A helical minibinder against a Roadblock/LC7 family protein

The starting design was a 65-residue minibinder that laid two helices against a largely helical face of a Roadblock/LC7 family protein from Thermovibrio ammonificans. All structures and binding effects here were computed rather than measured, and could be mistaken.

Target sequence: MVTPKQVEEILTQVVKDNGLEGAVVADSEGLPIASYIVGDYDEDDIAAASAAILLISDSKLREAGKGSIKQASIEGQDGYMVVAPLGEEFVLTVIAPKNSKLGIVLAAVRSINRKLNL

Starting binder sequence: SDEEEYFERAAAVLERLMERVREGLEEAIEDGDDRKREFRAGLLEMLSLMKEEVEEDLERVRRAQ

A model of the two together, with the target as the first chain:
Amino acid sequence: MVTPKQVEEILTQVVKDNGLEGAVVADSEGLPIASYIVGDYDEDDIAAASAAILLISDSKLREAGKGSIKQASIEGQDGYMVVAPLGEEFVLTVIAPKNSKLGIVLAAVRSINRKLNL
Amino acid sequence: SDEEEYFERAAAVLERLMERVREGLEEAIEDGDDRKREFRAGLLEMLSLMKEEVEEDLERVRRAQ
């Protein structure tokens, strides 16, 4: 069983190794269980917004006959935010700075998923 | 049904999430943090509209059964 401290250690390593600005793991209802954040971001706001993004995106994908959501990759003018389910009970959010390579960000998301094995 | 269970779960998630966001909004008001207040208020309004849509979908599914 993975503990919140073990989750935080994994998030910390991946965020640092990939030049990210943060990662948050929350339960399915948007309650943060662990995070590592480099910038001035609020983990509760990230978790709540991410839960809303996944819920509406999943609903619309299912309505369109595209199945359950795998991830939401959101590109802004100055970076990325990637939100993805972790297993059946959790949500992962990753924040990346301007000029990040999306492939590296997505690989980081997959790495967290593998290491947590939720 | 599977569709009914989906919307029931979605409504429950939205209710719990709105409760937490509402608590965060009250906190931002007490702290005088205008940026967080504006964000949390907007998020709460969005969640409320999403919940209304989910509840309408749930009613539709239940009537069709």

In the middle of the interface, binder V13, L14, L17, L43 and M50 covered target A48, L55 and I56. Around them, binder Y6 hydrogen-bonded to target D58 and S59, R16 and R20 engaged target E29, K36 and R40 met target D42, and E53 paired with target K60. Below, residues belong to the binder unless marked as the target's. Each candidate was built on, and compared with, the best design so far, called the reference.

With L14H and L43M, the complex was predicted to be far less stable. The leucines had rested on target L55 and A48, respectively, and the candidate could not be placed reliably. Polar histidine may have suited that nonpolar patch poorly, though methionine could also have contributed.

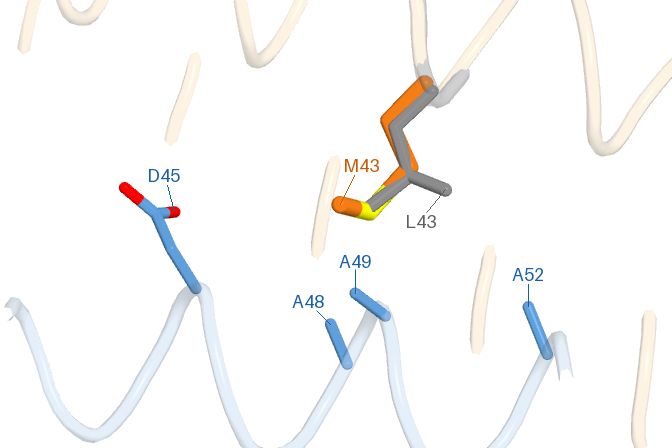
L43M near target D45, A48, A49 and A52, with the old side chain gray, the new one orange and target residues blue. Only one of the repeated predictions is pictured each time, with dashes for its possible hydrogen bonds; a bond that most other predictions lack is treated as absent in the text.

Carrying V13I, L14M and E53L, the binder was impaired in predicted binding. I13 and M14 kept their predecessors' partners, but L53 gave up the salt bridge to target K60 and only grazed target I56. The missing charge pair was a plausible cost.

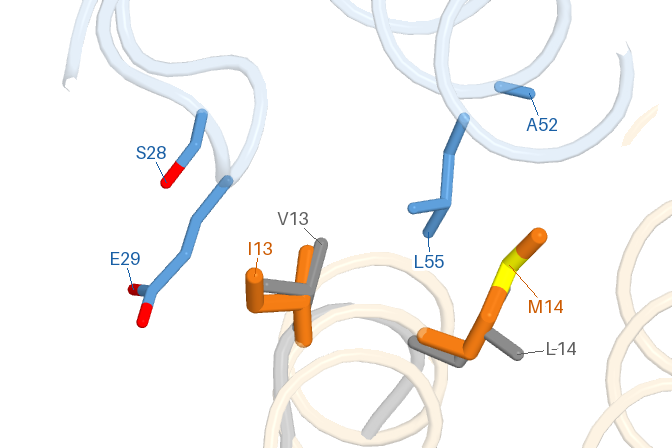
V13I and L14M near target S28, E29, A52 and L55.

The pair L17I and R20D underperformed the reference in computed binding. I17 reached target E29 and A51 as well as A48. R20 had hydrogen-bonded to the backbone of target E29 and leaned on target L31, whereas D20 found no lasting partner, perhaps being too short and ill-suited to an acidic neighborhood.

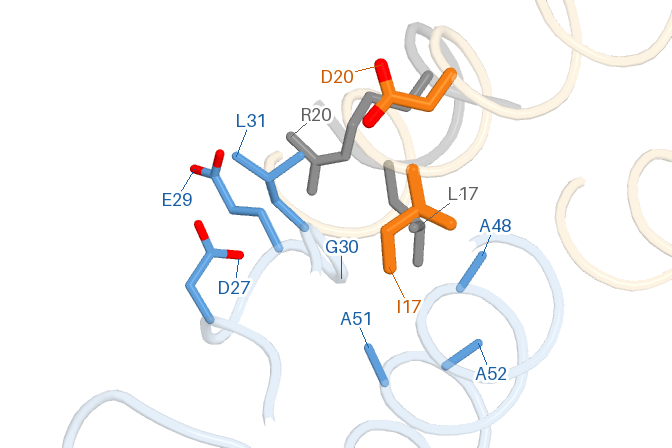
L17I and R20D near target E29, L31, A48 and A51.

The candidate with V13Q, F39Y and R40N was predicted to be strongly affinity-lowering. V13 had touched target E29 and L55, F39 had lain against target D45, and R40 had bridged target D42 and D45. No dependable arrangement emerged, so blaming the lost positive charge remained a guess.

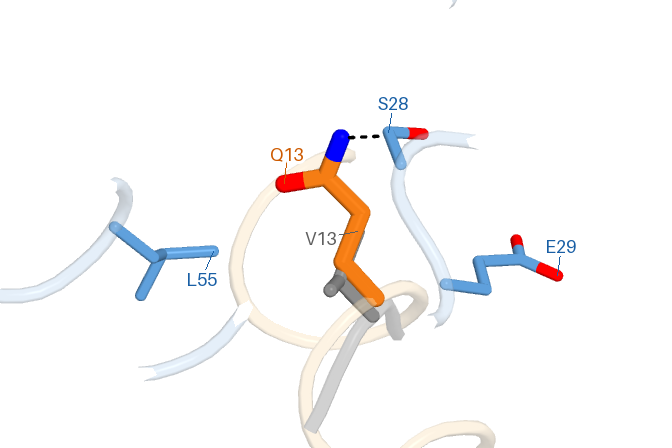
V13Q near target S28, E29 and L55.

When introduced together, K36L and F39L impaired modelled binding. Leucine could not replace the salt bridge from K36 to target D42, and the ring against target D45 was gone too. The binder's placement was uncertain, leaving the new contacts unknown.

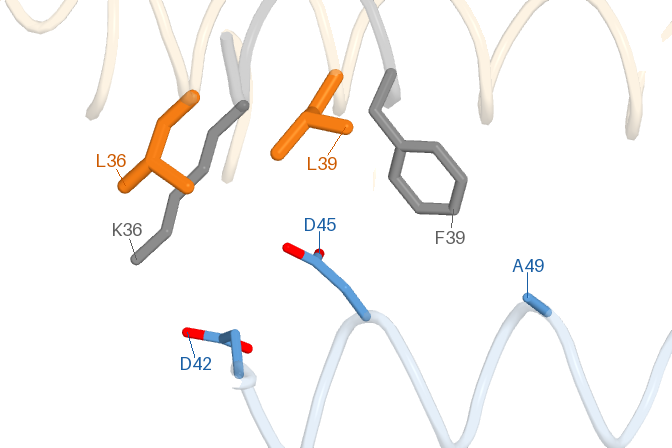
K36L and F39L near target D42, D45 and A49.

With L17I and M18R, the binder was expected to bind more avidly, and this candidate became the reference. Branched I17 again added target E29 and A51 to leucine's contact with target A48, while position 18 had no stable contact before or after. Broader packing may have helped, which would point to R20D as the earlier liability.

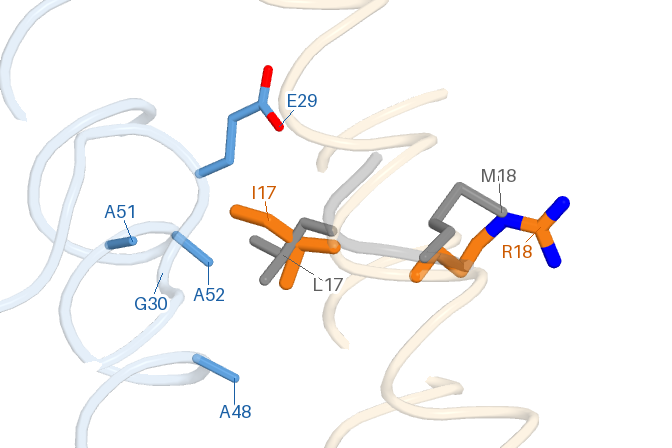
L17I and M18R with target E29, A48, A51 and A52.

Once the binder acquired R16K and L43N, the complex was computed to be far less stable. K16 kept the salt bridge to target E29, and N43 still touched target A49. With those partners unchanged, the likelier problem was a polar amide replacing leucine against a nonpolar surface.

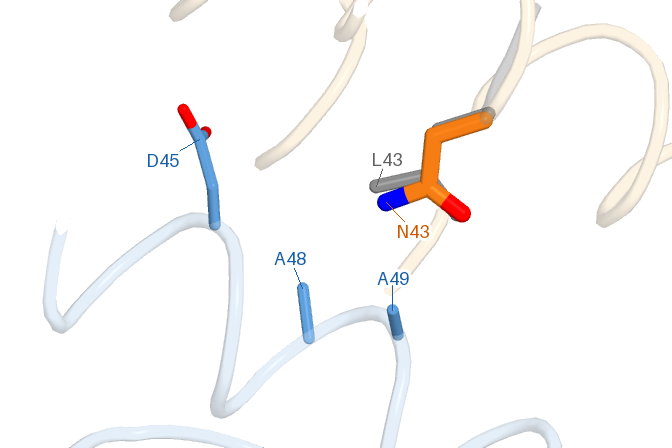
L43N near target D45, A48 and A49.

Bearing R9G, F39N and E53I, the binder was weaker than the reference in predicted binding. G9 lost a faint contact with target S28, N39 let go of target D45, and I53 traded the salt bridge to target K60 for packing against target I56. Glycine may also have loosened the helix.

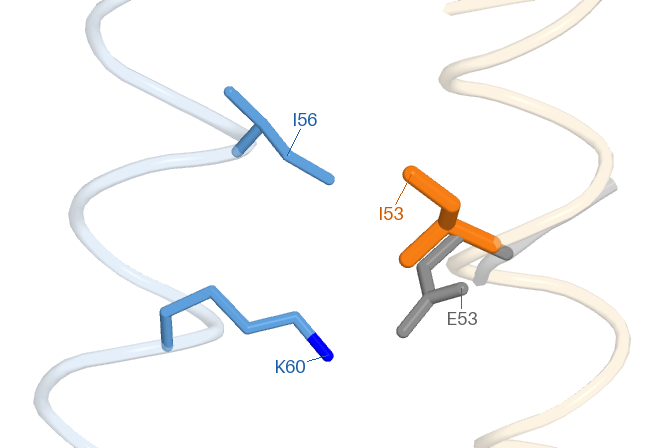
E53I near target I56 and K60.

The substitutions Y6V and R9V fell far short of the reference in modelled binding. Valine at position 6 still touched target R62 but could not make tyrosine's hydrogen bonds to target D58 and the backbone of target S59. Since R9 had only brushed target S28, tyrosine was probably the greater loss.

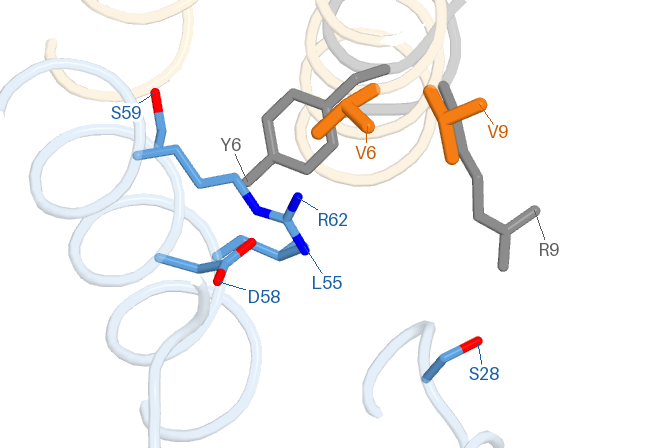
Y6V and R9V near target S28, D58, S59 and R62.

The candidate with G24L and D57S was predicted to be affinity-enhancing and became the reference. L24 reached target D44, where glycine had offered no side chain. D57 had paired with target K60 but sat near the like-charged target E63, to which S57 now hydrogen-bonded. Added packing, relieved repulsion and a new salt bridge from R20 to target D44 could each have contributed.

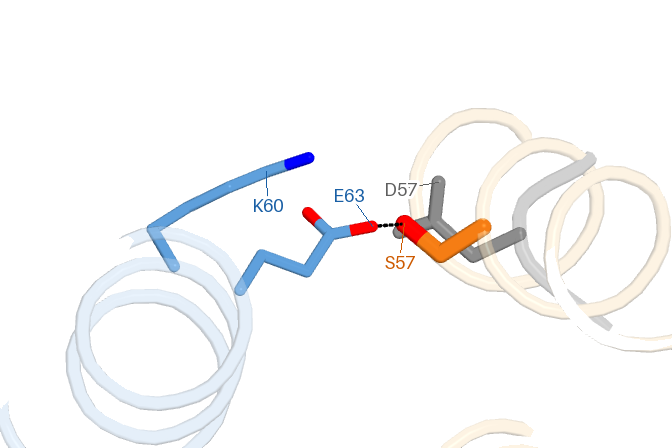
D57S near target K60 and E63.

Introducing V13T and R16K had little effect on computed binding, so neither was kept. Threonine, shaped much like valine, maintained the contact with target L55. K16 stayed against target E29 without arginine's salt bridge, suggesting that this bridge was dispensable.

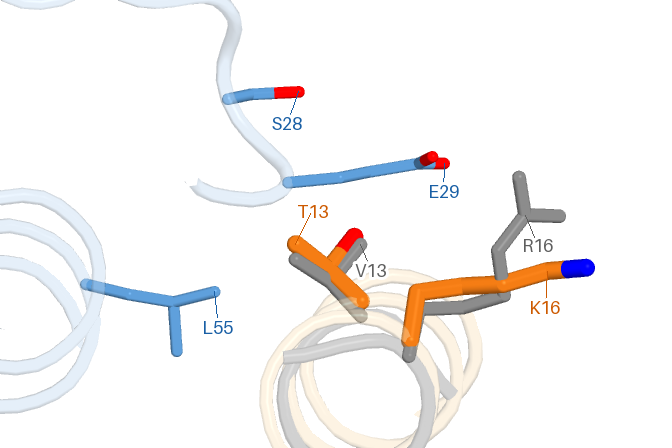
V13T and R16K near target S28, E29 and L55.

With R16K and E38D, the binder was expected to bind much as before, and the reference stood. K16 again touched target E29 without the salt bridge, while neither acid at position 38 held on to the target.

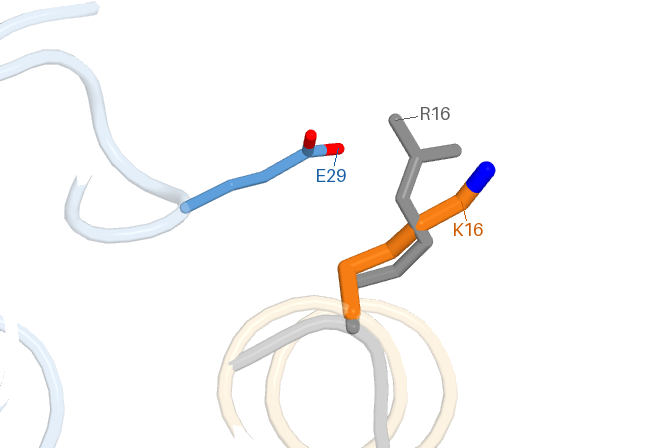
R16K beside target E29.

Given L14V and L47F, the predicted complex was far less stable. The shorter V14 nearly lost target L55, while F47 pressed on target A48 and A52, where leucine had only skimmed the latter. A10 also left target L55, and I17 left target A51. Shrinking one side chain while enlarging another may have upset the central fit.

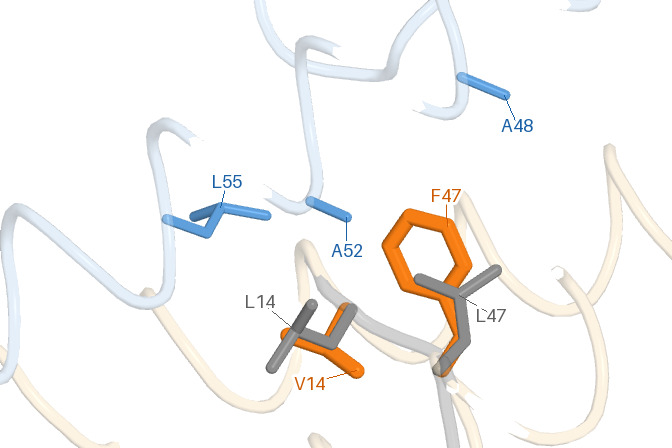
L14V and L47F near target A48, A52 and L55.

Carrying R16E and R40N, the binder was severely impaired in modelled binding. E16 put a negative charge beside target E29, its former salt-bridge partner. N40 offered a hydrogen bond to target D45 in place of salt bridges to target D42 and D45. Both changes plausibly worsened the match to this acidic surface.

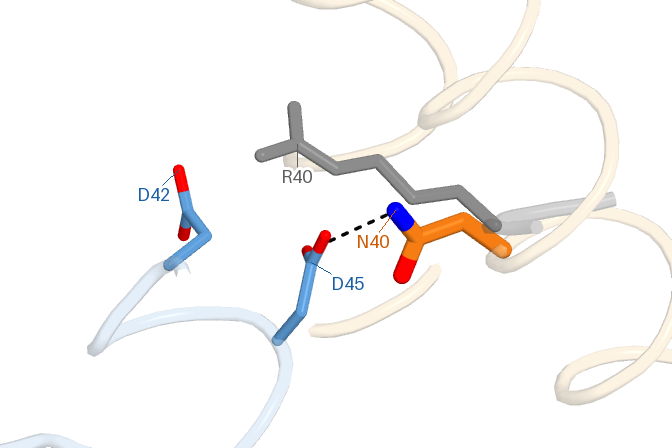
R40N near target D42 and D45.

The pair K36F and M50L greatly underperformed the reference in predicted binding. F36 touched target D42 but could not pair with its charge as lysine had. L50 kept target I56 but lost methionine's reach to target A52. Either loss could have mattered.

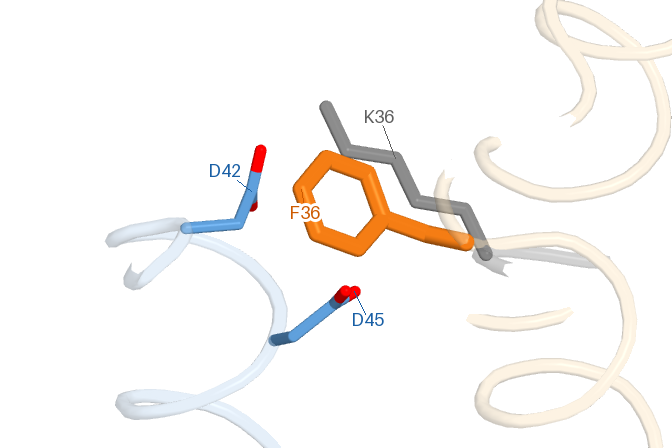
K36F near target D42 and D45.

The candidate with F7Y and E53D was computed to be roughly affinity-preserving and was not carried forward. Y7 hydrogen-bonded to target E63, against which phenylalanine had packed. D53 retained the salt bridge to target K60, suggesting that charge mattered more there than length.

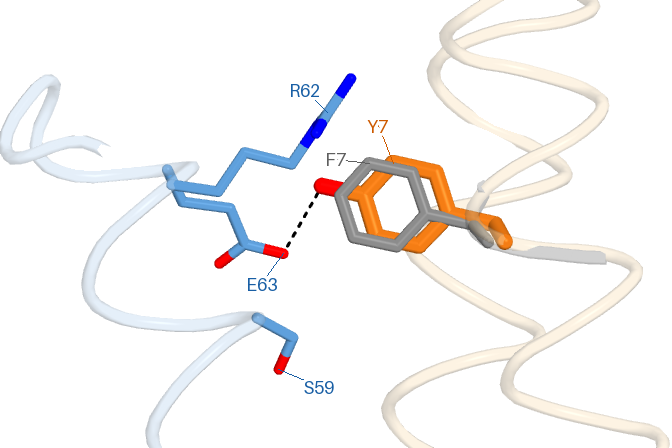
F7Y near target S59, R62 and E63.

When introduced together, R16K, F39Y and L47V improved predicted binding, giving a new reference. K16 touched target E29 without the salt bridge, Y39 stayed on target D45, and V47, like leucine, scarcely met target A52. I17 gained contact with target A52, but the contacts did not clearly explain the improvement.

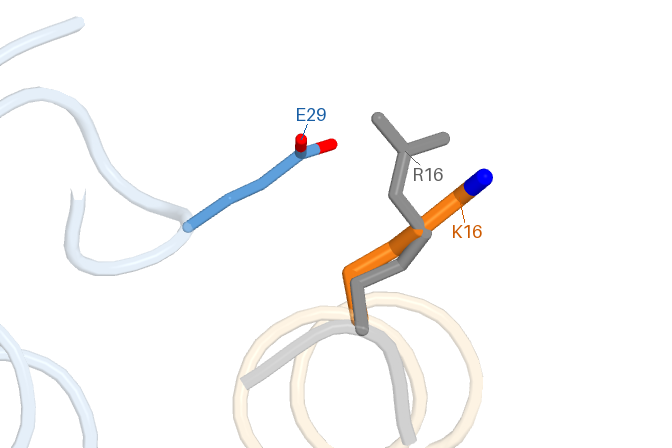
R16K beside target E29.

With R20Y, Y39I and S57Y, the binder was expected to bind less avidly. Y20 exchanged the salt bridge to target D44 for packing against target G30, L31 and A48. I39 nearly lost target D45, and Y57 lay against target E63 without serine's hydrogen bond, while R60 lost its bridge to that residue. The new packing apparently did not repay these losses.

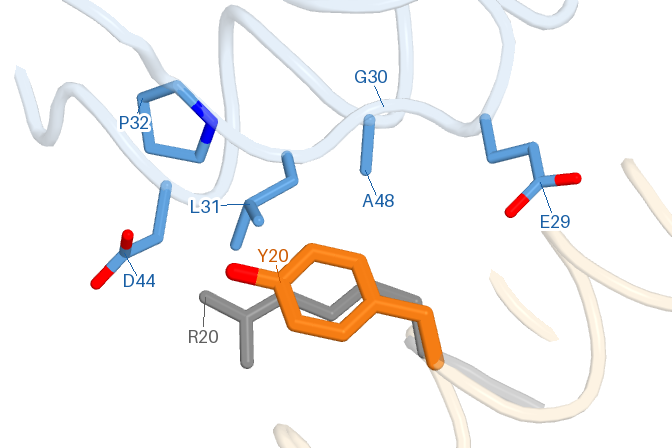
R20Y near target G30, L31, D44 and A48.

The best design overall carried L17I, M18R, G24L, D57S, R16K, F39Y and L47V. It was predicted to bind far better than the starting design, with a confidently modelled interface.

Final binder sequence: SDEEEYFERAAAVLEKIRERVRELLEEAIEDGDDRKREYRAGLLEMVSLMKEEVEESLERVRRAQ

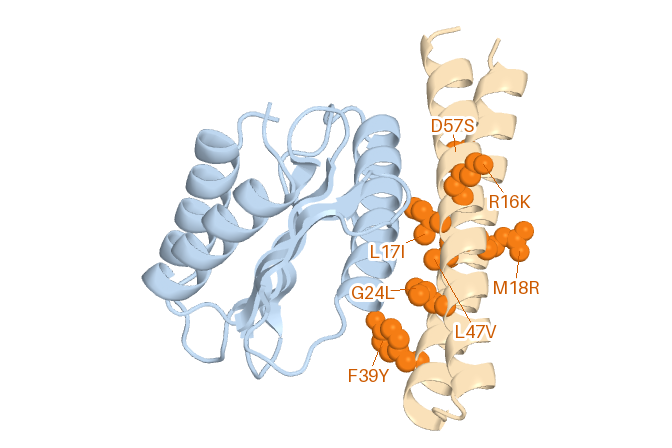
The final complex, with the target pale blue, the binder pale orange and side chains that differ from the start as orange spheres.

For this target, the predictions favored a closely fitted nonpolar center, with A10, V13, L14, I17, L43 and M50 covering target A49, A51, A52, L55 and I56. Around it, they favored tyrosine at position 6 for hydrogen bonding, positive side chains at 20, 36 and 40 facing target D44, D42 and D45, an aromatic ring at 39, and an acid at 53 facing target K60. Leucine at 24 and a small polar side chain at 57 were favored as a pair, while position 16 accepted arginine or lysine.

The predictions disfavored candidates that removed those charges at 20, 36, 40 or 53, put acids near target E29, made 14 or 43 polar, or shrank 14 while enlarging 47. Because substitutions always came in groups, each single-position preference remained an inference.